# Side-chain swaps in a nanobody against a MafI family immunity protein

The target, a MafI family immunity protein from Flavobacteriaceae: MSTHFKKHIDKELIFKELCQLLKPKLTSVENTMEYVNIGECGLALEFISDWCTDEEPPITLTTHEVLKIKEVSQLVNKNDLWIELLPILDDSEFTVFPKEQLKNVHSYLKRELINNPTRKEWISKTHMTIEEINSIE

The starting nanobody, numbered sequentially rather than by an antibody scheme: EVQLQASGGGLVQPGGSLRLSCAASGITISDYFMSWYRQAPGKQREVVATISRSGSIAYQDSVEGRFTISRDMAKNTVYLQMNSLKPEDTAVYFCNAFRASDSLLNYWGQGTQVTVSS

Predicted complex (target, then binder):
Amino acid sequence: MSTHFKKHIDKELIFKELCQLLKPKLTSVENTMEYVNIGECGLALEFISDWCTDEEPPITLTTHEVLKIKEVSQLVNKNDLWIELLPILDDSEFTVFPKEQLKNVHSYLKRELINNPTRKEWISKTHMTIEEINSIE
Amino acid sequence: EVQLQASGGGLVQPGGSLRLSCAASGITISDYFMSWYRQAPGKQREVVATISRSGSIAYQDSVEGRFTISRDMAKNTVYLQMNSLKPEDTAVYFCNAFRASDSLLNYWGQGTQVTVSS
């Protein structure tokens, strides 16, 4: 087996685990496996991310769920995508969220505020204040 | 009512080009994953190209470098520019709009026939 082939199989397994974790909240989340099966794991994760933020009624994510999404995001080269989900991690979960996992979040949010000023309201929901983000050097 | 009107198919010689269009009404295409699928006789429908809500693009390996998916937001239209066409590209091409917010928002256009033949 080539290393490339084993790496693809590992992505399928990790995505299946993510789908199983999220299924209580996103009942048809396994449909994203269509993208995984054609090797488009980055699009699959974008789909899950959009689903989490657009669901009606609104969902919240636990710390465990966000960290699993972070793990997958790094595997599929969507490293910052998990940050888009911080608004749906409720305050009690964020209070106990491992601070070492937030290392580059302020830098990401500052770039988003500069590049997409219309996202200011969304940014304010990330548990971080606009003042904090602007004060970071 | 949501409608996806696909057009631009036809008969073309190998090496030729076609541009497919998918005009959407009843939805705003930037809220959806927009895809082109194709189905050849006797085969399962397969995804050819996808553009995500954020603009990320993916292609099936067999068309990468030859096909280009794009969007025109002002016209609410998705395109598939198909260059260097081969006989194996012969299929009915379908436009698809998919949004995950309730997992049931999956709209299909009527297909447009593409035939690549001498």

All structures and binding effects described here were predicted by computer, and none was measured.

## 1. S52->M and A100->V

In the nanobody's CDR2, S52 formed a hydrogen bond with target E46. In CDR3, A100 rested against target F47 and W51, with a backbone hydrogen bond to W51. Swapping in methionine and valine, respectively, greatly reduced predicted binding.

The mutant could not be placed reliably on the target, and the starting design was kept. Methionine lacks serine's hydroxyl and both new residues are larger, so a lost bond or crowding could have been responsible.

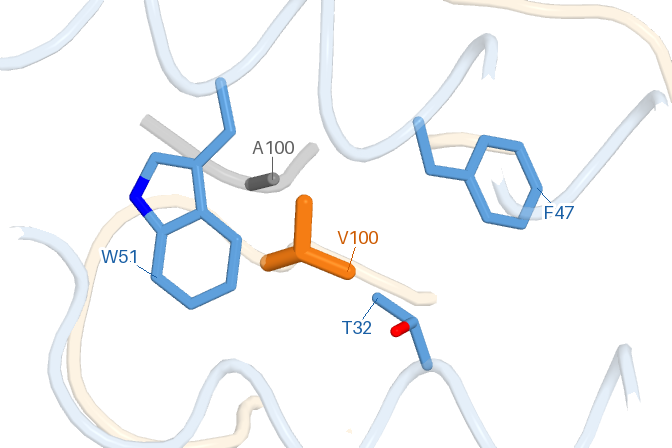
A100->V beside target T32, F47 and W51, with the old side chain in gray, the new one in orange and target residues in blue. Here and below, any dashes link polar atoms that lie close in one sampled model; some don't hold up in repeat predictions, and the text doesn't count them.

## 2. A100->D and S101->R

This mutant put charges into CDR3, replacing A100, next to the target's F47 and W51 rings, and S101, which only grazed target W51 and E55. Predicted binding was reduced, and both swaps were dropped.

No dependable binding geometry emerged. Aspartate may have been poorly suited to an aromatic patch bordered by acids, although the arginine could also have contributed.

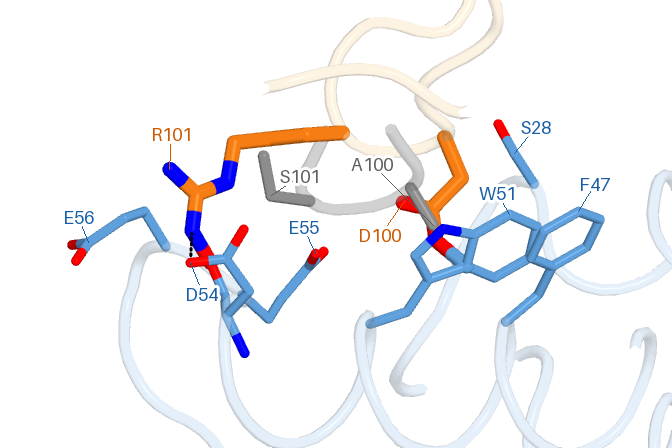
A100->D and S101->R with target F47, W51, D54, E55 and E56.

## 3. S103->K

Further along CDR3, S103 had no lasting contact with the target. With lysine there, predicted binding was essentially unchanged.

The lysine found no steady partner either and was not retained. A positive charge apparently offered little against this acidic target unless it was held near a carboxylate.

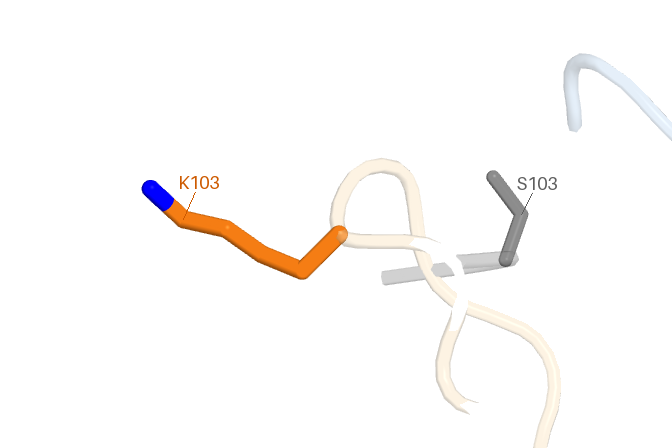
S103->K, with the old binder laid onto the new pose and no target residue close enough to draw.

## 4. F33->W

F33 in CDR1 lay against L43, E46 and F47 on a target helix. Enlarging it to tryptophan improved predicted binding, making this mutant the best design so far.

W33 kept those contacts and added a hydrogen bond to target D50. Tryptophan probably suited this mixed surface because it combines a broad ring for the hydrophobic residues with an NH for the acid. The gain came even though the nanobody's A58 lost contact with target L43 and its R99 lost a salt bridge to target D54.

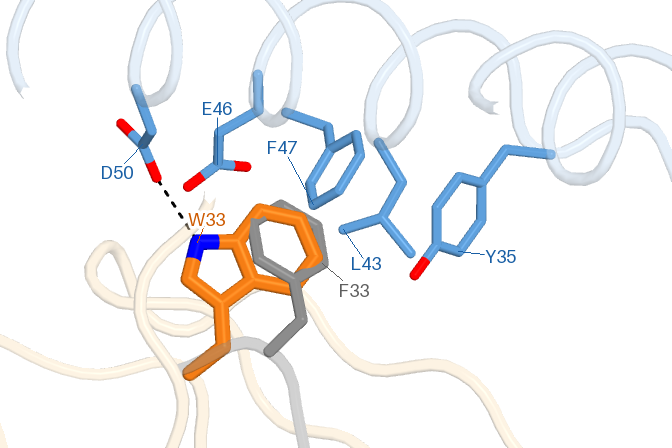
F33->W among target Y35, L43, E46, F47 and D50.

## 5. A100->P

In the design carrying W33, A100 of CDR3 still sat against target F47 and W51. Proline in its place improved predicted binding again and joined W33 in the best design so far.

P100 touched both aromatic residues and also reached target D50. Proline rings often stack well against aromatic side chains, and the restricted backbone may also have held the loop in a shape suited to binding.

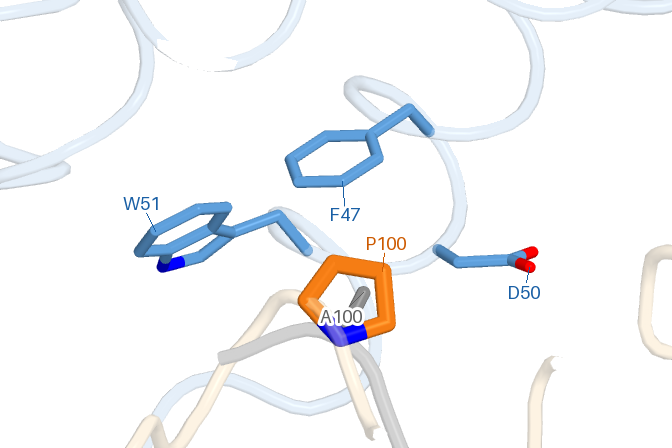
A100->P against target F47, D50 and W51.

## 6. R53->S and I57->L

Both swaps fell in CDR2, where R53 leaned on target D50 and formed salt bridges with D50 and D54, while I57 brushed target E40 and L43. Predicted binding was sharply reduced, and neither swap was kept.

The mutant's position on the target was uncertain. Serine removed both the charge and most of the bulk of R53, but the accompanying leucine left the cause unresolved.

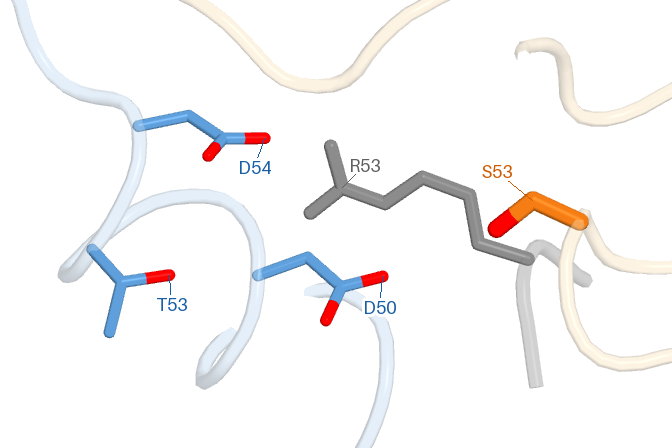
R53->S near target D50, T53 and D54.

## 7. S52->E

Here the only swap was at S52, the CDR2 serine bonded to target E46. Glutamate at this position left predicted binding greatly reduced and was discarded.

There was no trustworthy model of the contacts. A small hydrogen-bond donor had become a longer, negative side chain facing another acid, so repulsion probably compounded the loss of the hydroxyl.

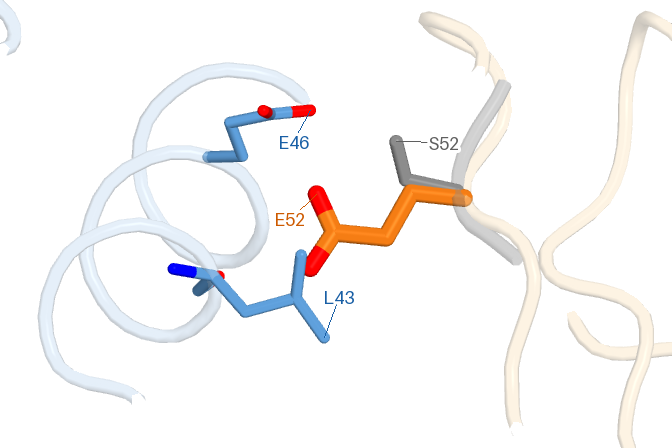
S52->E near target L43 and E46, with the mutant laid onto the earlier design's pose.

## 8. S101->G and D102->P

In CDR3, S101 lightly touched target W51 and E55, and D102 had no consistent partner at this stage. The glycine and proline pair reduced predicted binding, so the best design so far stood.

G101 skimmed target T27, W51, D54 and E55, while P102 settled against target E56. These contacts did not explain the decline. Both residues alter backbone preferences, so the loop may have favored a less suitable shape.

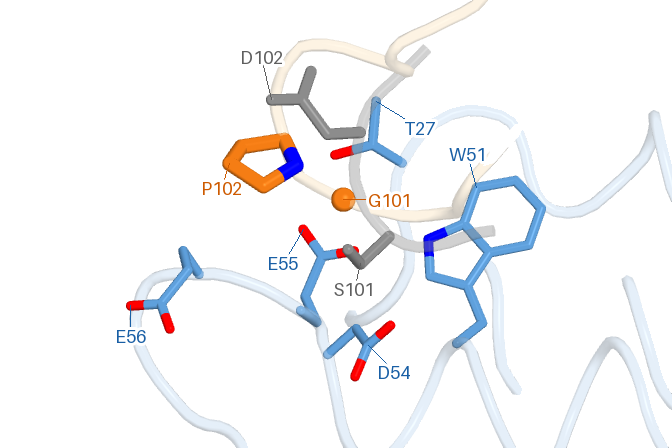
S101->G and D102->P with target T27, W51, D54, E55 and E56, the old binder laid onto the new pose.

## 9. S52->N and P100->R

Asparagine replaced the CDR2 serine bonded to target E46, and arginine replaced the CDR3 proline nestled against target F47, D50 and W51. The result was a large reduction in predicted binding, and both swaps were set aside.

No clear placement was found. Asparagine can donate hydrogen bonds but has a different reach from serine, and arginine gave up proline's compact ring. Either could have spoiled the fit.

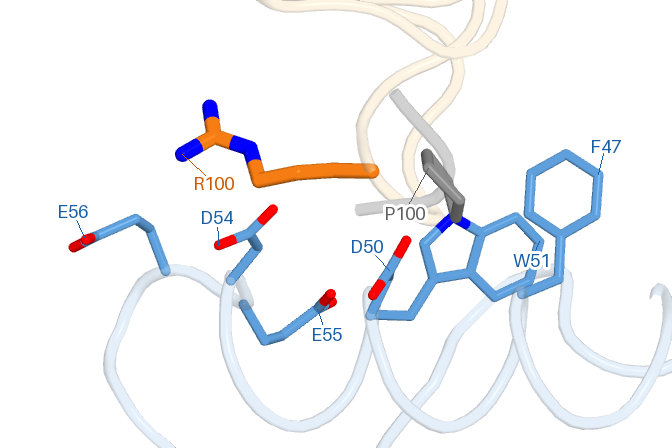
P100->R near target F47, D50, W51, D54, E55 and E56.

## 10. S52->G

This mutant removed the side chain of S52 in CDR2, including the hydroxyl that bonded to target E46. Predicted binding was heavily reduced, and serine stayed.

G52 made no stable contact with the target. Because glycine cannot crowd its neighbors, excess size could not explain every result at this position. The hydroxyl itself probably mattered, though glycine may also have loosened the loop.

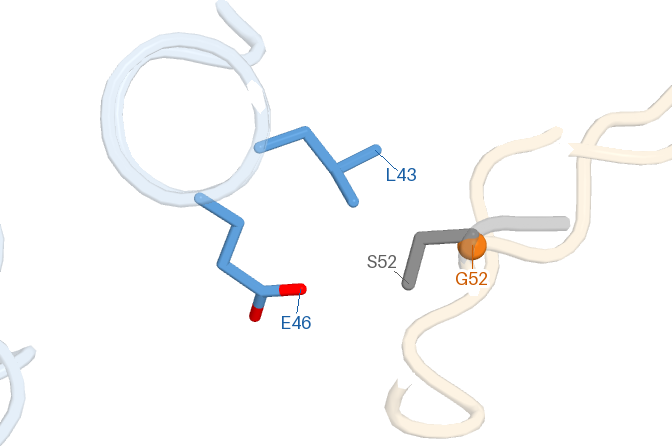
S52->G beside target L43 and E46.

## 11. S54->P

S54, also in CDR2, made its own hydrogen bond to target E46. Swapping it for proline greatly reduced predicted binding, and the mutant was not carried forward.

P54 only grazed E46, and the neighboring R53 no longer lay snugly against target D50. The nanobody regained the contact of A58 with target L43 and the salt bridge of R99 with target D54, but these did not compensate. Proline has neither a hydroxyl nor a backbone NH, which likely made it a poor partner for a carboxylate.

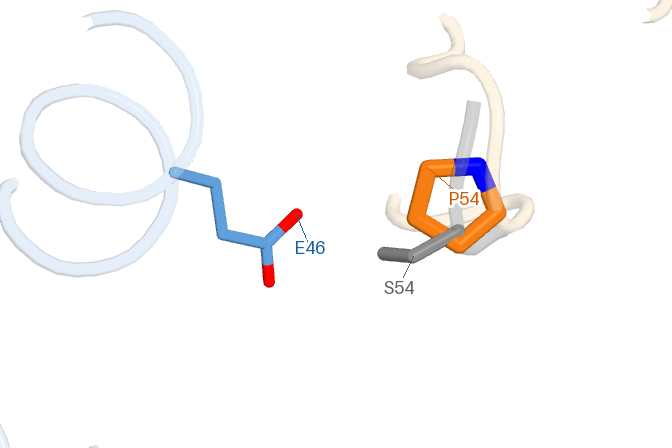
S54->P next to target E46.

## 12. W33->L and R53->L

W33 in CDR1 now covered target Y35, L43, E46 and F47 and bonded to D50, while R53 in CDR2 formed salt bridges with target D50 and D54. With leucine at both positions, predicted binding was severely reduced, so both original residues were kept.

The model gave no reliable arrangement for the complex. The swaps removed a broad aromatic surface along with polar bonds to D50, and their separate costs could not be told apart.

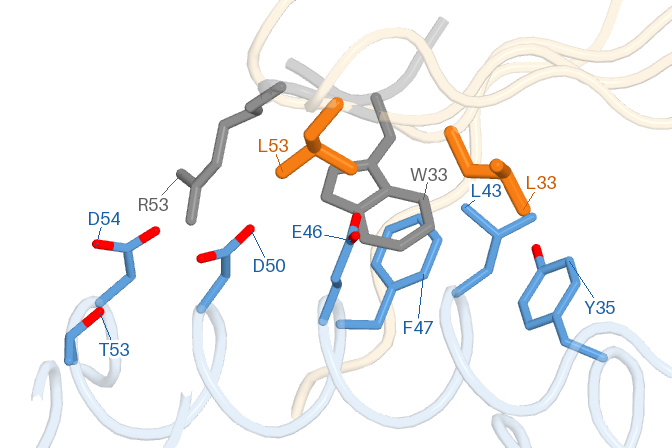
W33->L and R53->L among target Y35, L43, E46, F47, D50 and D54.

## 13. S52->W and S54->N

These swaps replaced the CDR2 serines at 52 and 54, each hydrogen-bonded to target E46. A steep reduction in predicted binding followed, leaving the best design so far in place.

The mutant could not be positioned with any certainty. Tryptophan and asparagine both carry donors, but probably could not present them where the short serines had. The earlier single swaps had already shown both positions to be sensitive.

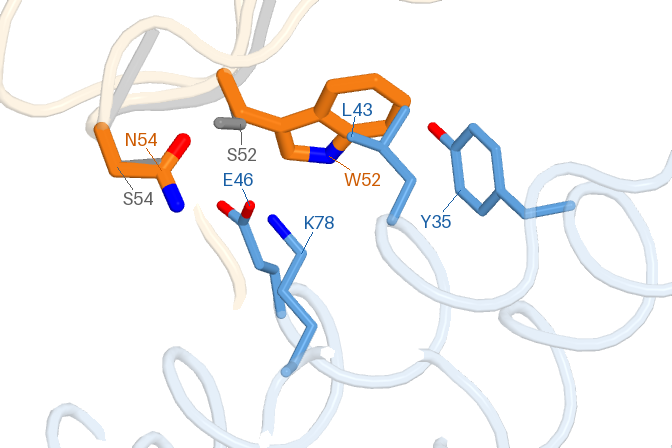
S52->W and S54->N near target Y35, L43, E46 and K78, with the mutant laid onto the earlier design's pose.

## 14. A58->G and F98->K

A58 in CDR2 rested on target E40, and F98 in CDR3 lay against target F47. Together, glycine and lysine improved predicted binding, and both were added to W33 and P100 in the best design so far.

G58 touched E40 and L43 only faintly, while K98 preserved the contact with F47. Elsewhere, W33 pressed against target D50, and framework Y37 lay against target E34, recovering a hydrogen bond seen in the starting design. The nanobody may have seated more closely, or lysine's charge may have suited the acidic surroundings, although K98 showed no salt bridge. Neither swap was tested alone.

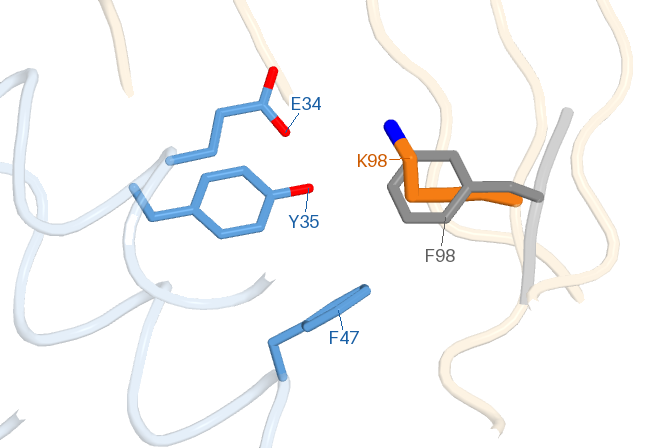
F98->K with target E34, Y35 and F47.

## 15. I57->T and R99->K

I57 in CDR2 made slight contact with target L43, and R99 in CDR3 was once more paired with target D54. Predicted binding remained about the same with threonine and lysine, and they were not adopted.

T57 brushed target E40 and L43, K99 had no steady partner, and the nanobody's S56 lost a hydrogen bond to target K78. Those lost interactions seemed dispensable, unless the threonine had offset their cost.

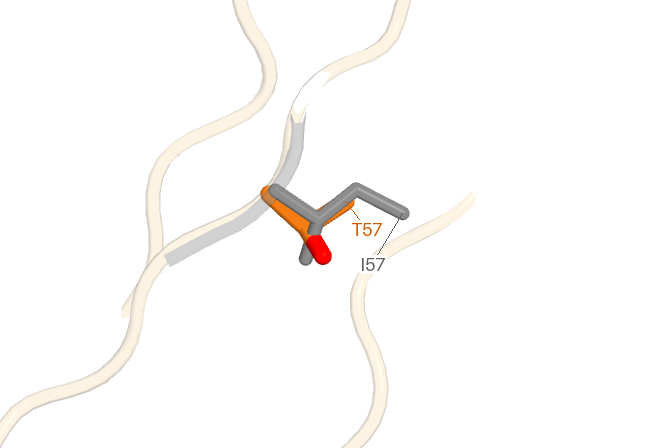
I57->T, with no target residue close enough to draw.

## 16. W33->L and S56->E

W33 in CDR1 spanned target Y35, L43, E46, F47 and D50, with a hydrogen bond to the last. S56 in CDR2 bonded to target E46 and K78. Replacing them with leucine and glutamate markedly reduced predicted binding, and both swaps were abandoned.

L33 reached only Y35 and F47. The nanobody's new E56 touched L43 and formed a salt bridge with K78, but also sat close to the negative E46. Lost packing, repulsion or both probably outweighed that bridge, as well as the relief of a like-charge pairing between framework E64 and target E40.

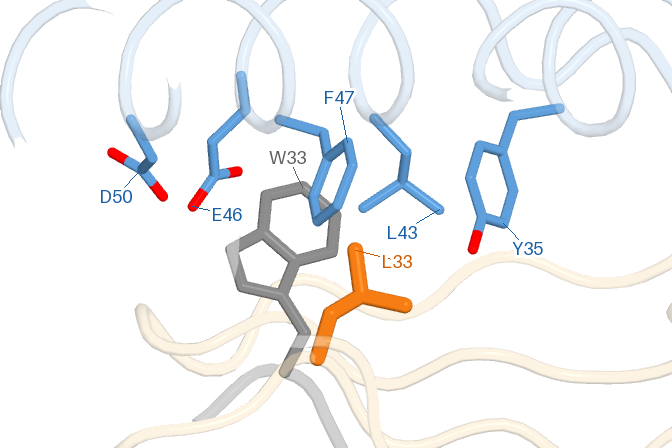
W33->L against target Y35, L43, E46, F47 and D50.

## 17. R53->I

R53 in CDR2 lay along target D50 and formed salt bridges with D50 and D54. Isoleucine left predicted binding practically unchanged, so arginine was retained.

I53 merely brushed D50, and the bond between the nanobody's S56 and target K78 disappeared. The salt bridges thus appeared to add little, perhaps because water competed for these charges. Their loss alone was therefore an unlikely explanation for mutants 6 and 12, where the second swap or the particular replacement at 53 may have mattered more.

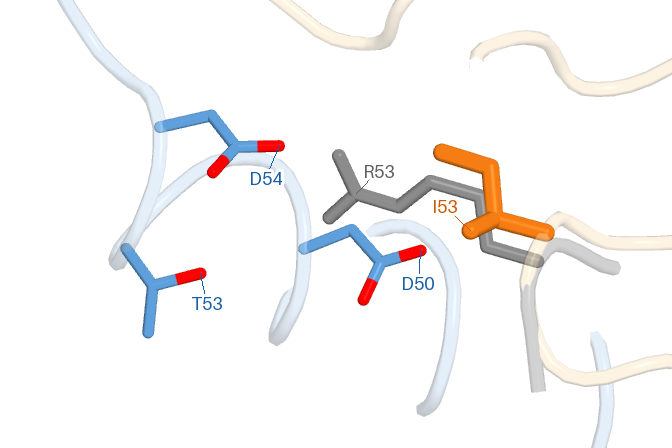
R53->I near target D50, T53 and D54.

## What the predictions favored against this target

The best design overall was mutant 14, carrying F33->W, A58->G, F98->K and A100->P. Its interface was modelled with confidence, and its predicted binding was greatly improved over the start.

Its sequence: EVQLQASGGGLVQPGGSLRLSCAASGITISDYWMSWYRQAPGKQREVVATISRSGSIGYQDSVEGRFTISRDMAKNTVYLQMNSLKPEDTAVYFCNAKRPSDSLLNYWGQGTQVTVSS

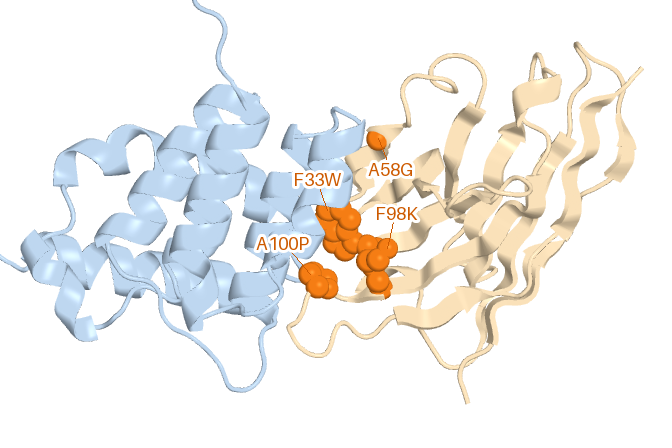
The whole final complex, with the target in pale blue, the nanobody in pale orange and side chains that differ from the start as orange spheres.

The predictions favored a close fit along the target helix bearing L43, E46, F47, D50 and W51. On the nanobody, this meant tryptophan at 33, for broad packing and a hydrogen bond to D50, and a compact proline at 100 against the aromatic patch. Target E46 was best served by small hydroxyl donors, the serines at 52, 54 and 56. The evidence was strongest for S52, where every mutant with a replacement had much weaker predicted binding.

Glycine at 58 and lysine at 98 were favored as a pair. Around this core, the nanobody's Y37, V47 and T50 covered target E34, Y35, I38 and L43, and in the final model its D102 reached target loop residues T27, S28 and E55. The salt bridges from R53 and R99 seemed optional, and a lysine out of reach at 103 added nothing.

The predictions argued against removing or enlarging the side chain at 52, putting proline at 54, or bringing an acid near target E46. Less directly, because the swaps came in pairs, they also disfavored leucine at 33, charged residues at 100, and glycine with proline at 101 and 102.